The starting design is an antibody Fv modelled against the protein component of ribonuclease P from Actinomycetes. All structures here are computed, so every effect on binding is a prediction.

Target: MLPRVHRMRDGEVFRQAIRRGGKGVQPDLVVHVGGPVEPADVTSVGFVVSKKVGPAHDRNLVKRRLRHLMRERIDAVPAGSRVVIRALPGSARRPAAQLAPQLDQALHTASSRVRR

Starting design: VH: EVQLQQSGPELVQPGASVKISCKTSGYTFLNLAIHWVKQSHGKSLEWIGGIRVFFGEISYKQSFKDKATLTVDKSSSTAYMELNSLTSEDSAVYYCATRQYRYWGQGTLVTVSA VL: DILLTQSPAILSVSPGERVSFSCRASQSVGNFLHWFQQRINGSPRLLIEYASQLESGIPSRFSGSGSGTDFTLTINSVESEDIADYYCQQIYSSPYTFGSGTKLEIK

Modelled complex:
């Protein structure tokens, strides 16, 4: 379970990560990574799971899987990053083991595109 | 679940360098950040620096910036810290830690003798 | 750098007593503070993460509280195995500093 301290709570930070962050695209998910905000080095994570993913039960299941996977990956992005994970429609049919390599690749790609 | 195995004790002369290893197992190395911590005899713990394996992003405490060099070898899942220009003040136990300090190596004693 | 001040330096108590360890930060660190136990000849062991979250496998007699600048680690009934040094660490901003430690002794 992703600790509460790493959960994104600010809508403007959320939108700026999507708009101005680096982006990594995979078949079942998209990751955005915005740069760090000083002085806190604490990475925050937000999730976008739209109705296109499926009914509420499926959306909650996908969100729970992604939170679990991201708990293990907080250190895989730069310190203090703003991470937004968008679930695509196919994600509802993927167990965590199949989403994991996609998340790793998307995090890598998105984070690499933040660094200038 | 994660295990950190550090290299053995080092007895070295002033002015030399030493390279300490921290081999990880039981976790995906690319998802880790490895932190290094100094503990001098009878003293508290001092954070030296950390390296995020995936990017090679490194941060150092300023006082260690010219003393320590952090590297990783992704193929062997091993992190390294090199300490240069050793003096008696560098004599300490050095730890590696990961998973946000949940897992620690056993420590490596470095003794700098005159 | 954020300074963490631990007090007292030494706590000496009888088995079964309640003890509290204090950690003060020189500026707010929110709840980004960890507590560690270090037994003689051992590596540090994480007890409490994020001020109050008990780490898996740590006995429930340990608890943490506080936020901002003032933090407390509590053992509600001390056992002989709790003889150790105790450290706080802030993980809010690099460098991720540790407190000076408090030694727990059992009379």
């Amino acid at each position: 379970m992703l600790p509460r301290v790493h959960r994104m709570r600010d809508g403007e930070v959320f939108r700026q990560a999507i708009r101005r962050g680096g982006k990594g695209v995979q078949p079942d998910l998209v990751v955005h990574v915005g740069g760090p905000v000083e002085p806190a080095d604490v990475t925050s994570v937000g999730f976008v799971v739209s109705k296109k993913v499926g009914p509420a039960h499926d959306r909650n299941l996908v969100k729970r899987r992604l939170r679990h996977l991201m708990r293990e990956r907080i250190d895989a992005v730069p310190a203090g990053s703003r991470v937004v994970i968008r679930a695509l429609p196919g994600s509802a049919r993927r167990p965590a083991a199949q989403l994991a390599p996609q998340l790793d690749q998307a995090l890598h790609t998105a984070s690499s595109r933040v660094r200038r | 679940e994660v295990q950190l195995q550090q290299s053995g004790p080092e007895l070295v002369q002033p002015g030399a360098s030493v390279k300490i290893s921290c081999k990880t197992s039981g976790y995906t190395f690319l998802n880790l950040a490895i932190h290094w911590v100094k503990q001098s005899h009878g003293k508290s713990l001092e954070w030296i620096g950390g390296i995020r394996v995936f990017f090679g992003e490194i941060s150092y405490k300023q006082s260690f910036k010219d003393k320590a060099t952090l590297t990783v070898d992704k193929s062997s899942s091993t992190a390294y810290m090199e300490l240069n220009s050793l003096t008696s003040e560098d004599s300490a136990v050095y730890y590696c830690a990961t998973r946000q300090y949940r897992y620690w190596g056993q420590g490596t004693l470095v003794t700098v003798s005159a | 750098d954020i300074l963490l001040t631990q007090s007292p330096a030494i706590l000496s108590v009888s088995p079964g007593e309640r003890v509290s360890f204090s950690c003060r930060a020189s500026q707010s660190v929110g709840n980004f503070l960890h507590w560690f136990q270090q037994r003689i000849n051992g590596s540090p062991r994480l007890l409490i993460e994020y001020a109050s979250q008990l780490e898996s496998g740590i006995p429930s007699r340990f608890s943490g509280s506080g936020s901002g600048t003032d933090f407390t680690l509590t053992i509600n009934s001390v056992e002989s195995e709790d003889i150790a040094d105790y450290y706080c660490q802030q993980i809010y901003s690099s460098p991720y500093t540790f407190g000076s430690g408090t030694k727990l002794e059992i009379k």

Numbering is sequential along each chain; H: and L: mark the antibody's heavy and light chains, and unprefixed residues are the target's. The heavy chain lies along a helix, where H:Arg99 and H:Arg52 form salt bridges with Glu72 and Asp75, and H:Phe54 reaches across to His108. The light chain covers Val5, His6 and the loop from Pro39 to Val42.

The first candidate, H:Phe54Leu + H:Gln100Asp + L:Tyr96Leu, comes out far behind the start in the prediction. No reliable pose emerges. Leucine cannot keep L:Tyr96's hydrogen bond to Asp41, and the new CDR-H3 aspartate may repel nearby Asp75, but these effects cannot be separated.

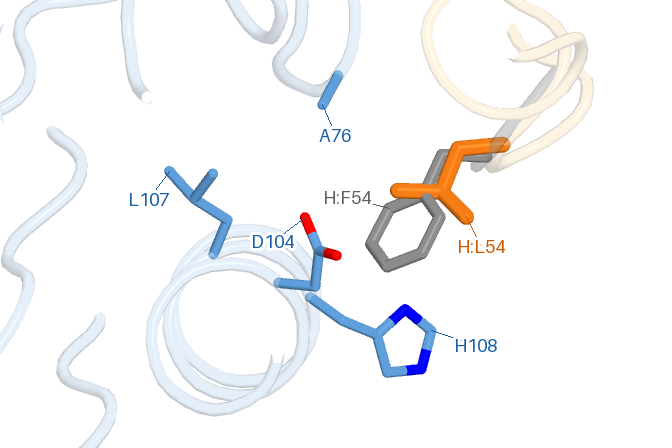
H:Phe54Leu beside Ala76, Asp104, Leu107 and His108, with the old side chain gray, the new one orange and target residues blue. These views use one predicted model apiece and draw its polar contacts as dashes; the description keeps to bonds found in a majority of the models.

With H:Arg99Gln, the modelled interaction gets stronger. The Glu72 salt bridge gives way to packing on that residue and a hydrogen bond to its backbone. H:Gln100 gains a bond to Asp75, while H:Glu57 loses Pro78 and Ala79. A neutral amide may fit better between the opposite charges of Arg71 and Glu72. This becomes the working design.

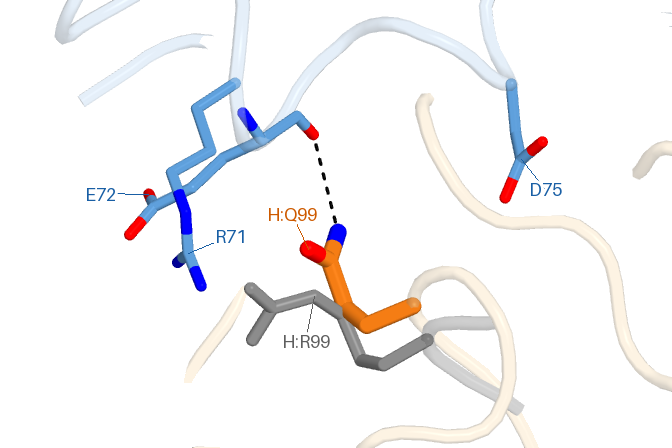
H:Arg99Gln with Arg71, Glu72 and Asp75.

H:Tyr27Asn + H:Arg52Lys + H:Phe54Leu + L:Ser93Phe is expected to enhance affinity. In CDR-L3, phenylalanine adds a nonpolar face against Pro39 and Ala40, where serine only grazed Asp41. In CDR-H2, lysine keeps the Asp75 salt bridge and bonds to the Val77 backbone, and leucine still meets His108. H:Asn27 gives up tyrosine's bonds to Glu72 and Arg73. Credit cannot be divided, and all four are carried forward.

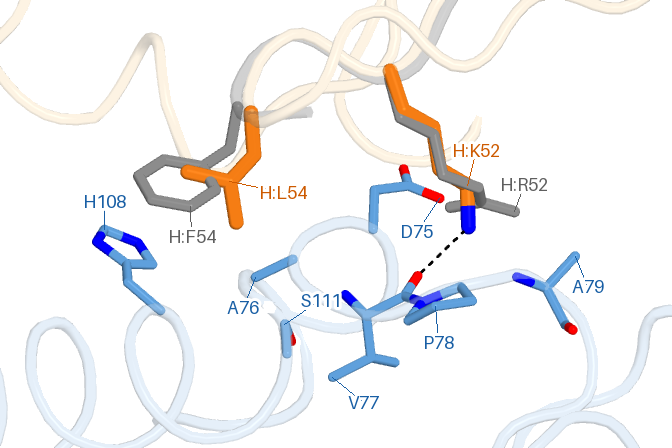
H:Arg52Lys and H:Phe54Leu near Asp75, Val77 and His108.

H:Asn31Arg + H:Leu54Tyr + L:Tyr92Arg is predicted to destabilize the complex severely. In CDR-H1, arginine trades hydrogen bonds to Asp104 and His108 for salt bridges with Glu72 and Asp104, but brings positive charge close to Arg73. H:Tyr54 stays on His108. L:Arg92 loses tyrosine's packing on Ala40 and Val42 and its backbone bond to Asp41, so either chain could be responsible.

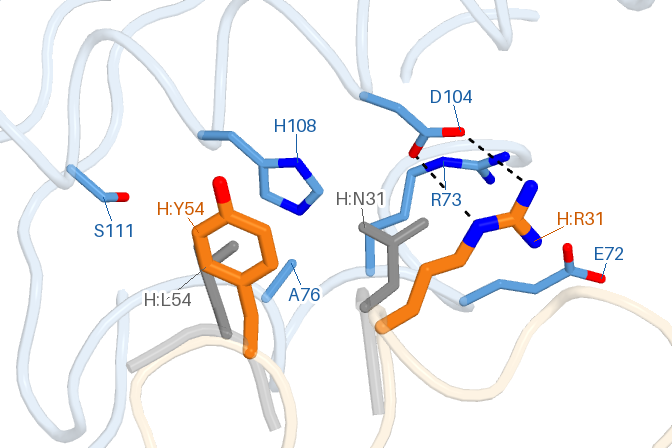
H:Asn31Arg and H:Leu54Tyr near Glu72, Arg73, Asp104 and His108.

H:Gln99His makes the modelled interaction much weaker. Histidine still touches Glu72, but hydrogen-bonds to its side chain instead of its backbone, and H:Arg102 stops packing on Arg71. The rigid ring probably cannot reproduce glutamine's geometry.

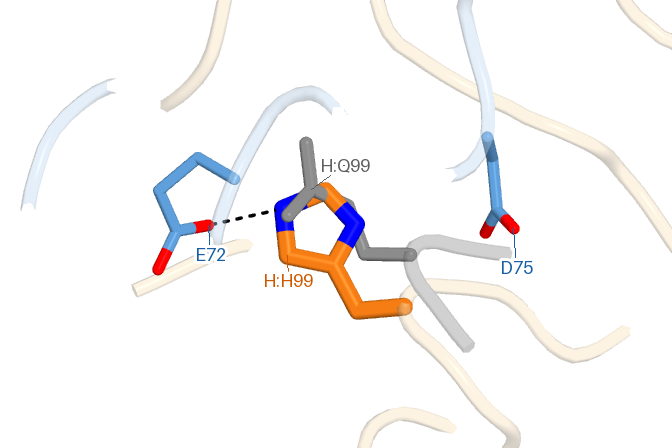
H:Gln99His with Glu72 and Asp75.

A large drop in affinity is expected from H:Asn31Trp. The indole spreads over Arg73, Ala76, Asp104 and Leu107, but asparagine's hydrogen bonds vanish, as do the H:Lys52 salt bridge and the H:Gln99 backbone bond. Its bulk seems to disturb polar contacts that the added packing cannot replace.

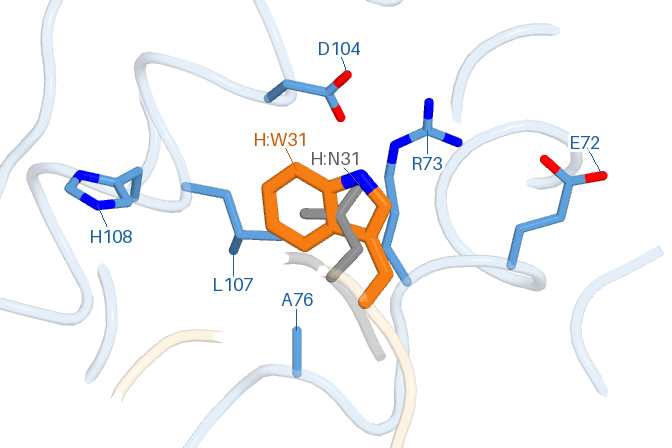
H:Asn31Trp among Arg73, Ala76, Asp104, Leu107 and His108.

H:Leu54Trp + H:Gln100Trp + L:Tyr92Glu falls far behind in the prediction. Its placement is too uncertain to read contacts from. Tryptophan may crowd His108 or disrupt H:Gln100's bond to Asp75, while glutamate puts negative charge near Asp41 in place of an aromatic ring.

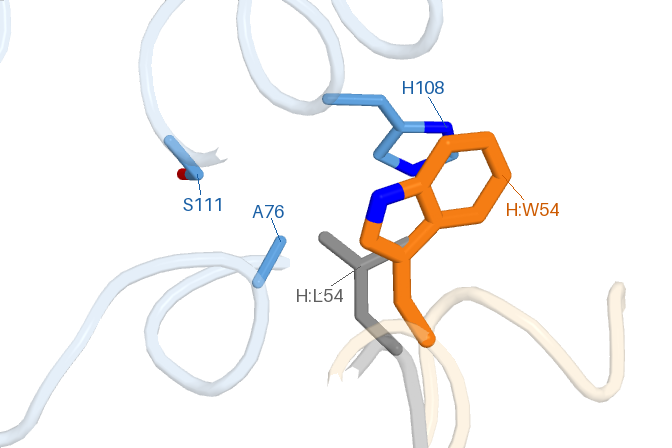
H:Leu54Trp overlaid on the working design's pose, with Ala76, His108 and Ser111.

L:Phe93Gly is predicted to destabilize the complex greatly. The ring that covered Pro39 and Ala40 is gone, and the model finds no dependable pose. Earlier designs docked with serine here, so glycine's flexibility may also be unsettling CDR-L3.

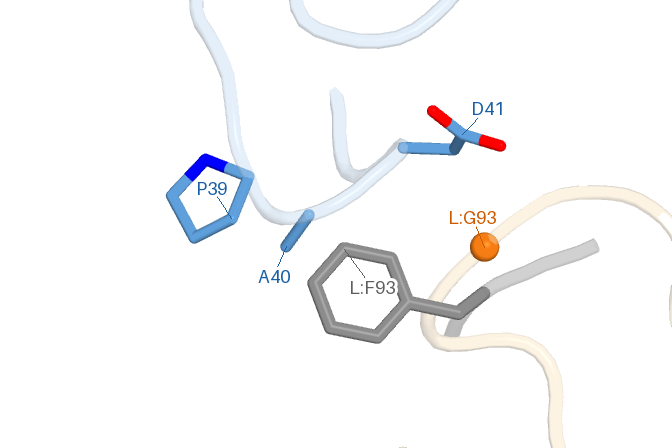
L:Phe93Gly beside Pro39, Ala40 and Asp41.

H:Phe55Met + H:Tyr101Phe + L:Asn31Gln comes out ahead in the prediction. The longer glutamine in CDR-L1 rests on Val5, which asparagine hardly reached. Methionine keeps Ser112 but drops phenylalanine's contacts with Ser111 and Arg115, and neither ring at H:101 steadily touches the target. The Val5 contact may help, though it is not isolated. All three join the working design.

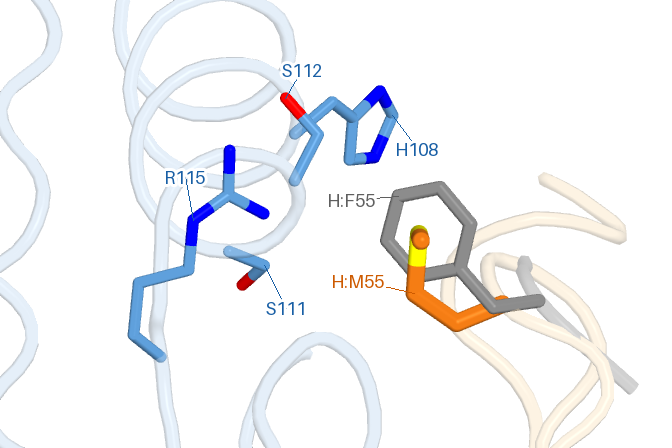
H:Phe55Met near His108, Ser111, Ser112 and Arg115.

The modelled interaction weakens with H:Gln99Glu. Glutamate has nearly the same shape and still leans on Glu72, but it lacks the amide donor for the backbone bond and sets like charges together, which probably explains the loss.

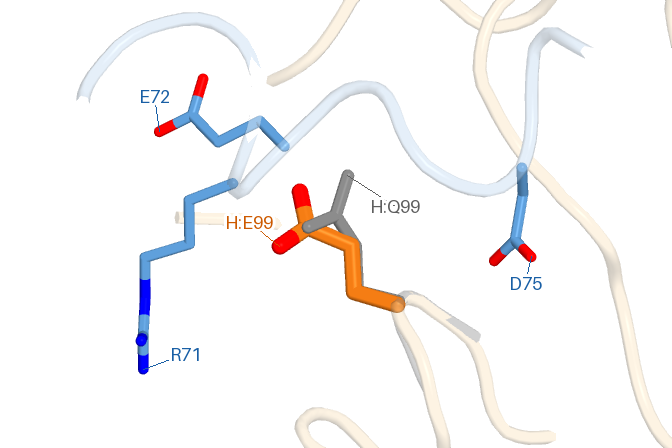
H:Gln99Glu with Arg71, Glu72 and Asp75.

H:Asn27Asp + L:Tyr50Glu + L:Tyr92Trp leaves predicted affinity about unchanged. Tryptophan preserves the packing on Ala40 and Val42 and the backbone bond to Asp41. In CDR-L2, glutamate keeps Pro3 and the His6 hydrogen bond but loses packing on Val5 and His6, while H:Asp27 sits near the like-charged Glu72. The mutations may be tolerated or may offset one another; none is kept.

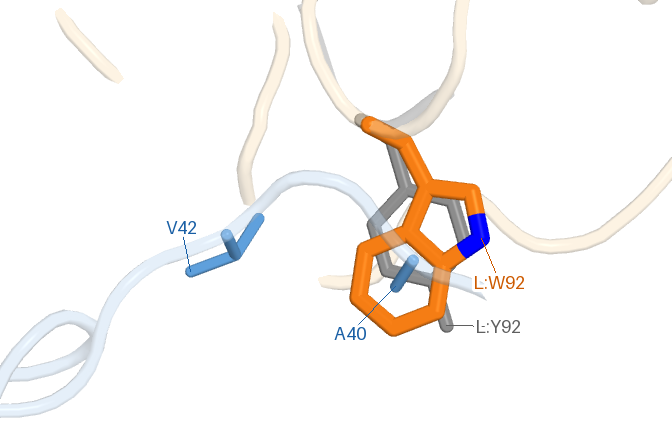
L:Tyr92Trp against Ala40 and Val42.

H:Leu32Phe + H:Leu54Ala + L:Tyr92Trp + L:Ser94Leu is expected to reduce affinity sharply. No trustworthy pose results. L:Trp92 has just been accommodated, so suspicion falls on extra bulk at H:32 near Asp75, a shorter reach toward His108, or disruption of L:Ser94's backbone hydrogen bond with Asp41.

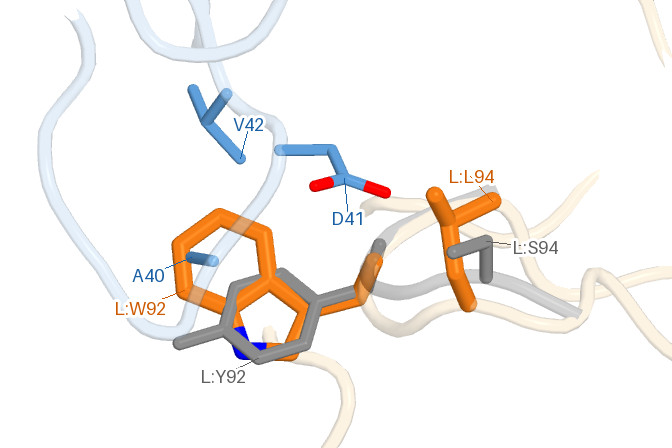
L:Tyr92Trp and L:Ser94Leu overlaid on the working design's pose, with Ala40, Asp41 and Val42.

H:Asn27Tyr + H:Thr28Lys + H:Gln99Arg + L:Phe93Ser comes out behind in the prediction. Tyrosine regains the Glu72 backbone and lysine pairs with Asp104, but H:Asn31 loses its hydrogen bonds. Arginine now lies near Arg71 with no Glu72 salt bridge, and serine gives up the packing on Pro39 and Ala40. The result fits the earlier trends at H:99 and L:93 without isolating either.

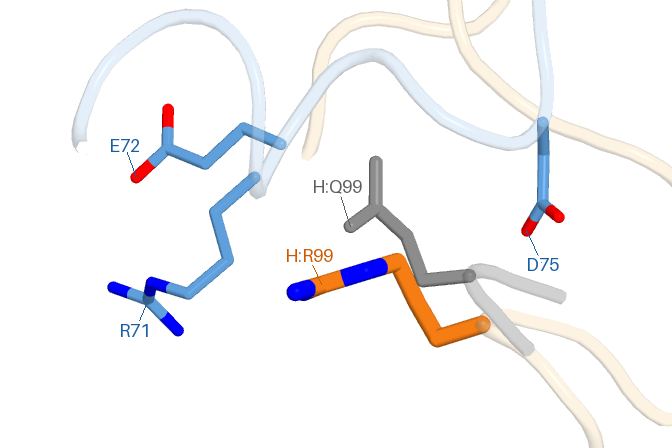
H:Gln99Arg with Arg71, Glu72 and Asp75.

With H:Arg102Glu, the modelled interaction becomes far weaker. Despite their like charges, H:Arg102 lay against Arg71 and bonded to its backbone; glutamate makes no lasting target contact, and H:Asn31 loses its bond to His108. L:Glu49 and L:Glu55 already pair with Arg71 in the working design, so another acid may be unwelcome.

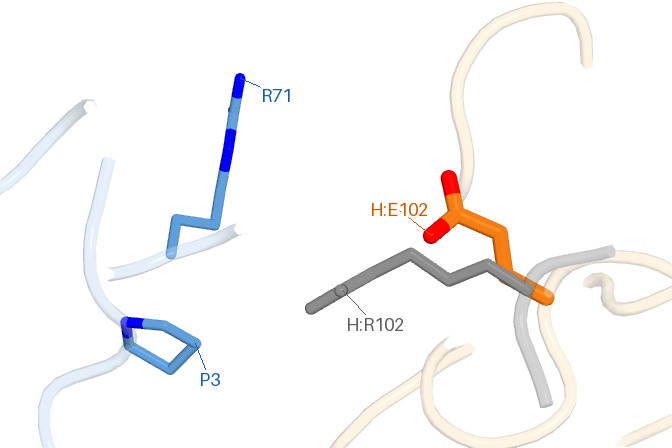
H:Arg102Glu with Pro3 and Arg71.

H:Asn31Asp + H:Ala33Ser + H:Leu54Pro + L:Tyr92Thr is predicted to be strongly destabilizing. The pose is unresolved, so causes are tentative. Aspartate would face Asp104, serine adds polarity against Asp75, proline constrains CDR-H2 at His108, and threonine removes the ring covering Ala40 and Val42.

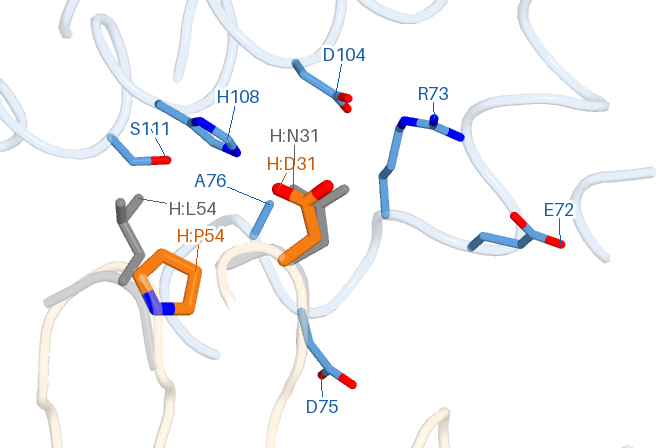
H:Asn31Asp and H:Leu54Pro overlaid on the working design's pose, with Arg73, Asp104 and His108.

L:Gln31Pro + L:Ser94Ala + L:Tyr96Val is expected to lower affinity substantially. Proline still touches Val5, but L:94 and L:96 both lose their hydrogen bonds to Asp41, and L:Phe93 slips off Ala40. Loosening CDR-L3 from this target loop is the likeliest cause.

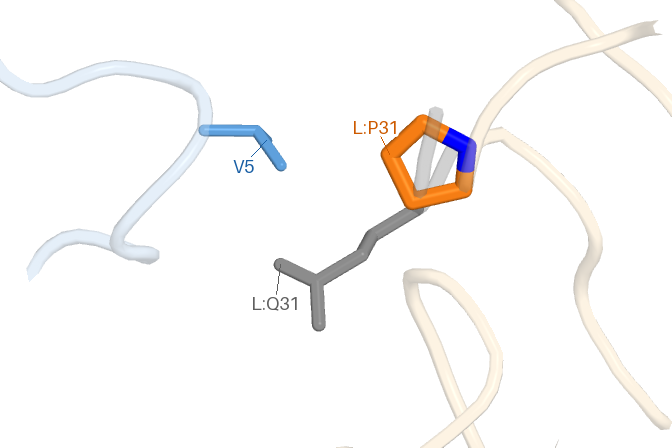
L:Gln31Pro beside Val5.

The best design combines H:Tyr27Asn + H:Arg52Lys + H:Phe54Leu + H:Phe55Met + H:Arg99Gln + H:Tyr101Phe + L:Asn31Gln + L:Ser93Phe. It comes out far ahead of the start in the prediction, with a confidently modelled interface.

Final design: VH: EVQLQQSGPELVQPGASVKISCKTSGNTFLNLAIHWVKQSHGKSLEWIGGIKVLMGEISYKQSFKDKATLTVDKSSSTAYMELNSLTSEDSAVYYCATQQFRYWGQGTLVTVSA VL: DILLTQSPAILSVSPGERVSFSCRASQSVGQFLHWFQQRINGSPRLLIEYASQLESGIPSRFSGSGSGTDFTLTINSVESEDIADYYCQQIYFSPYTFGSGTKLEIK

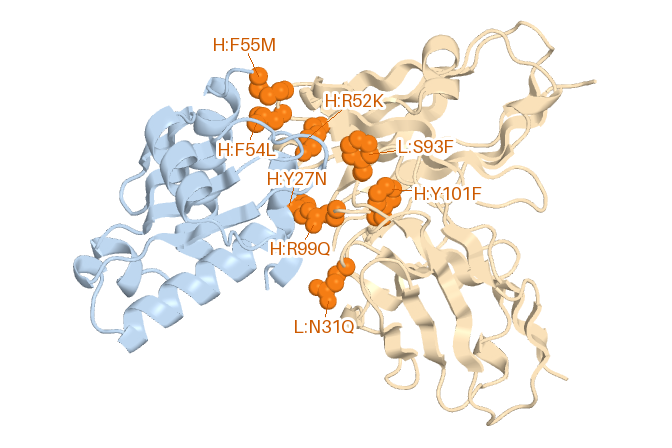
The final complex, with the target pale blue, the binder pale orange and side chains that differ from the start as orange spheres.

The predictions favor precisely fitted polar groups along the target's helices: glutamine at H:99 for the Glu72 backbone, arginine at H:102 against Arg71, and compact asparagine at H:31 between Asp104 and His108. Single mutations support these positions most directly. Asp75 is held by H:Lys52 and H:Gln100, while H:Leu54 covers His108.

On the light chain, the predictions favor aromatic rings at L:92 and L:93 over Pro39, Ala40 and Val42, hydrogen bonds to Asp41 from L:Ser94 and L:Tyr96, and packing on Val5. They disfavor charge or a ring at H:99, bulk at H:31, glycine at L:93 and glutamate at H:102. Above all, they argue against trading a well-placed hydrogen bond for a salt bridge or extra buried surface.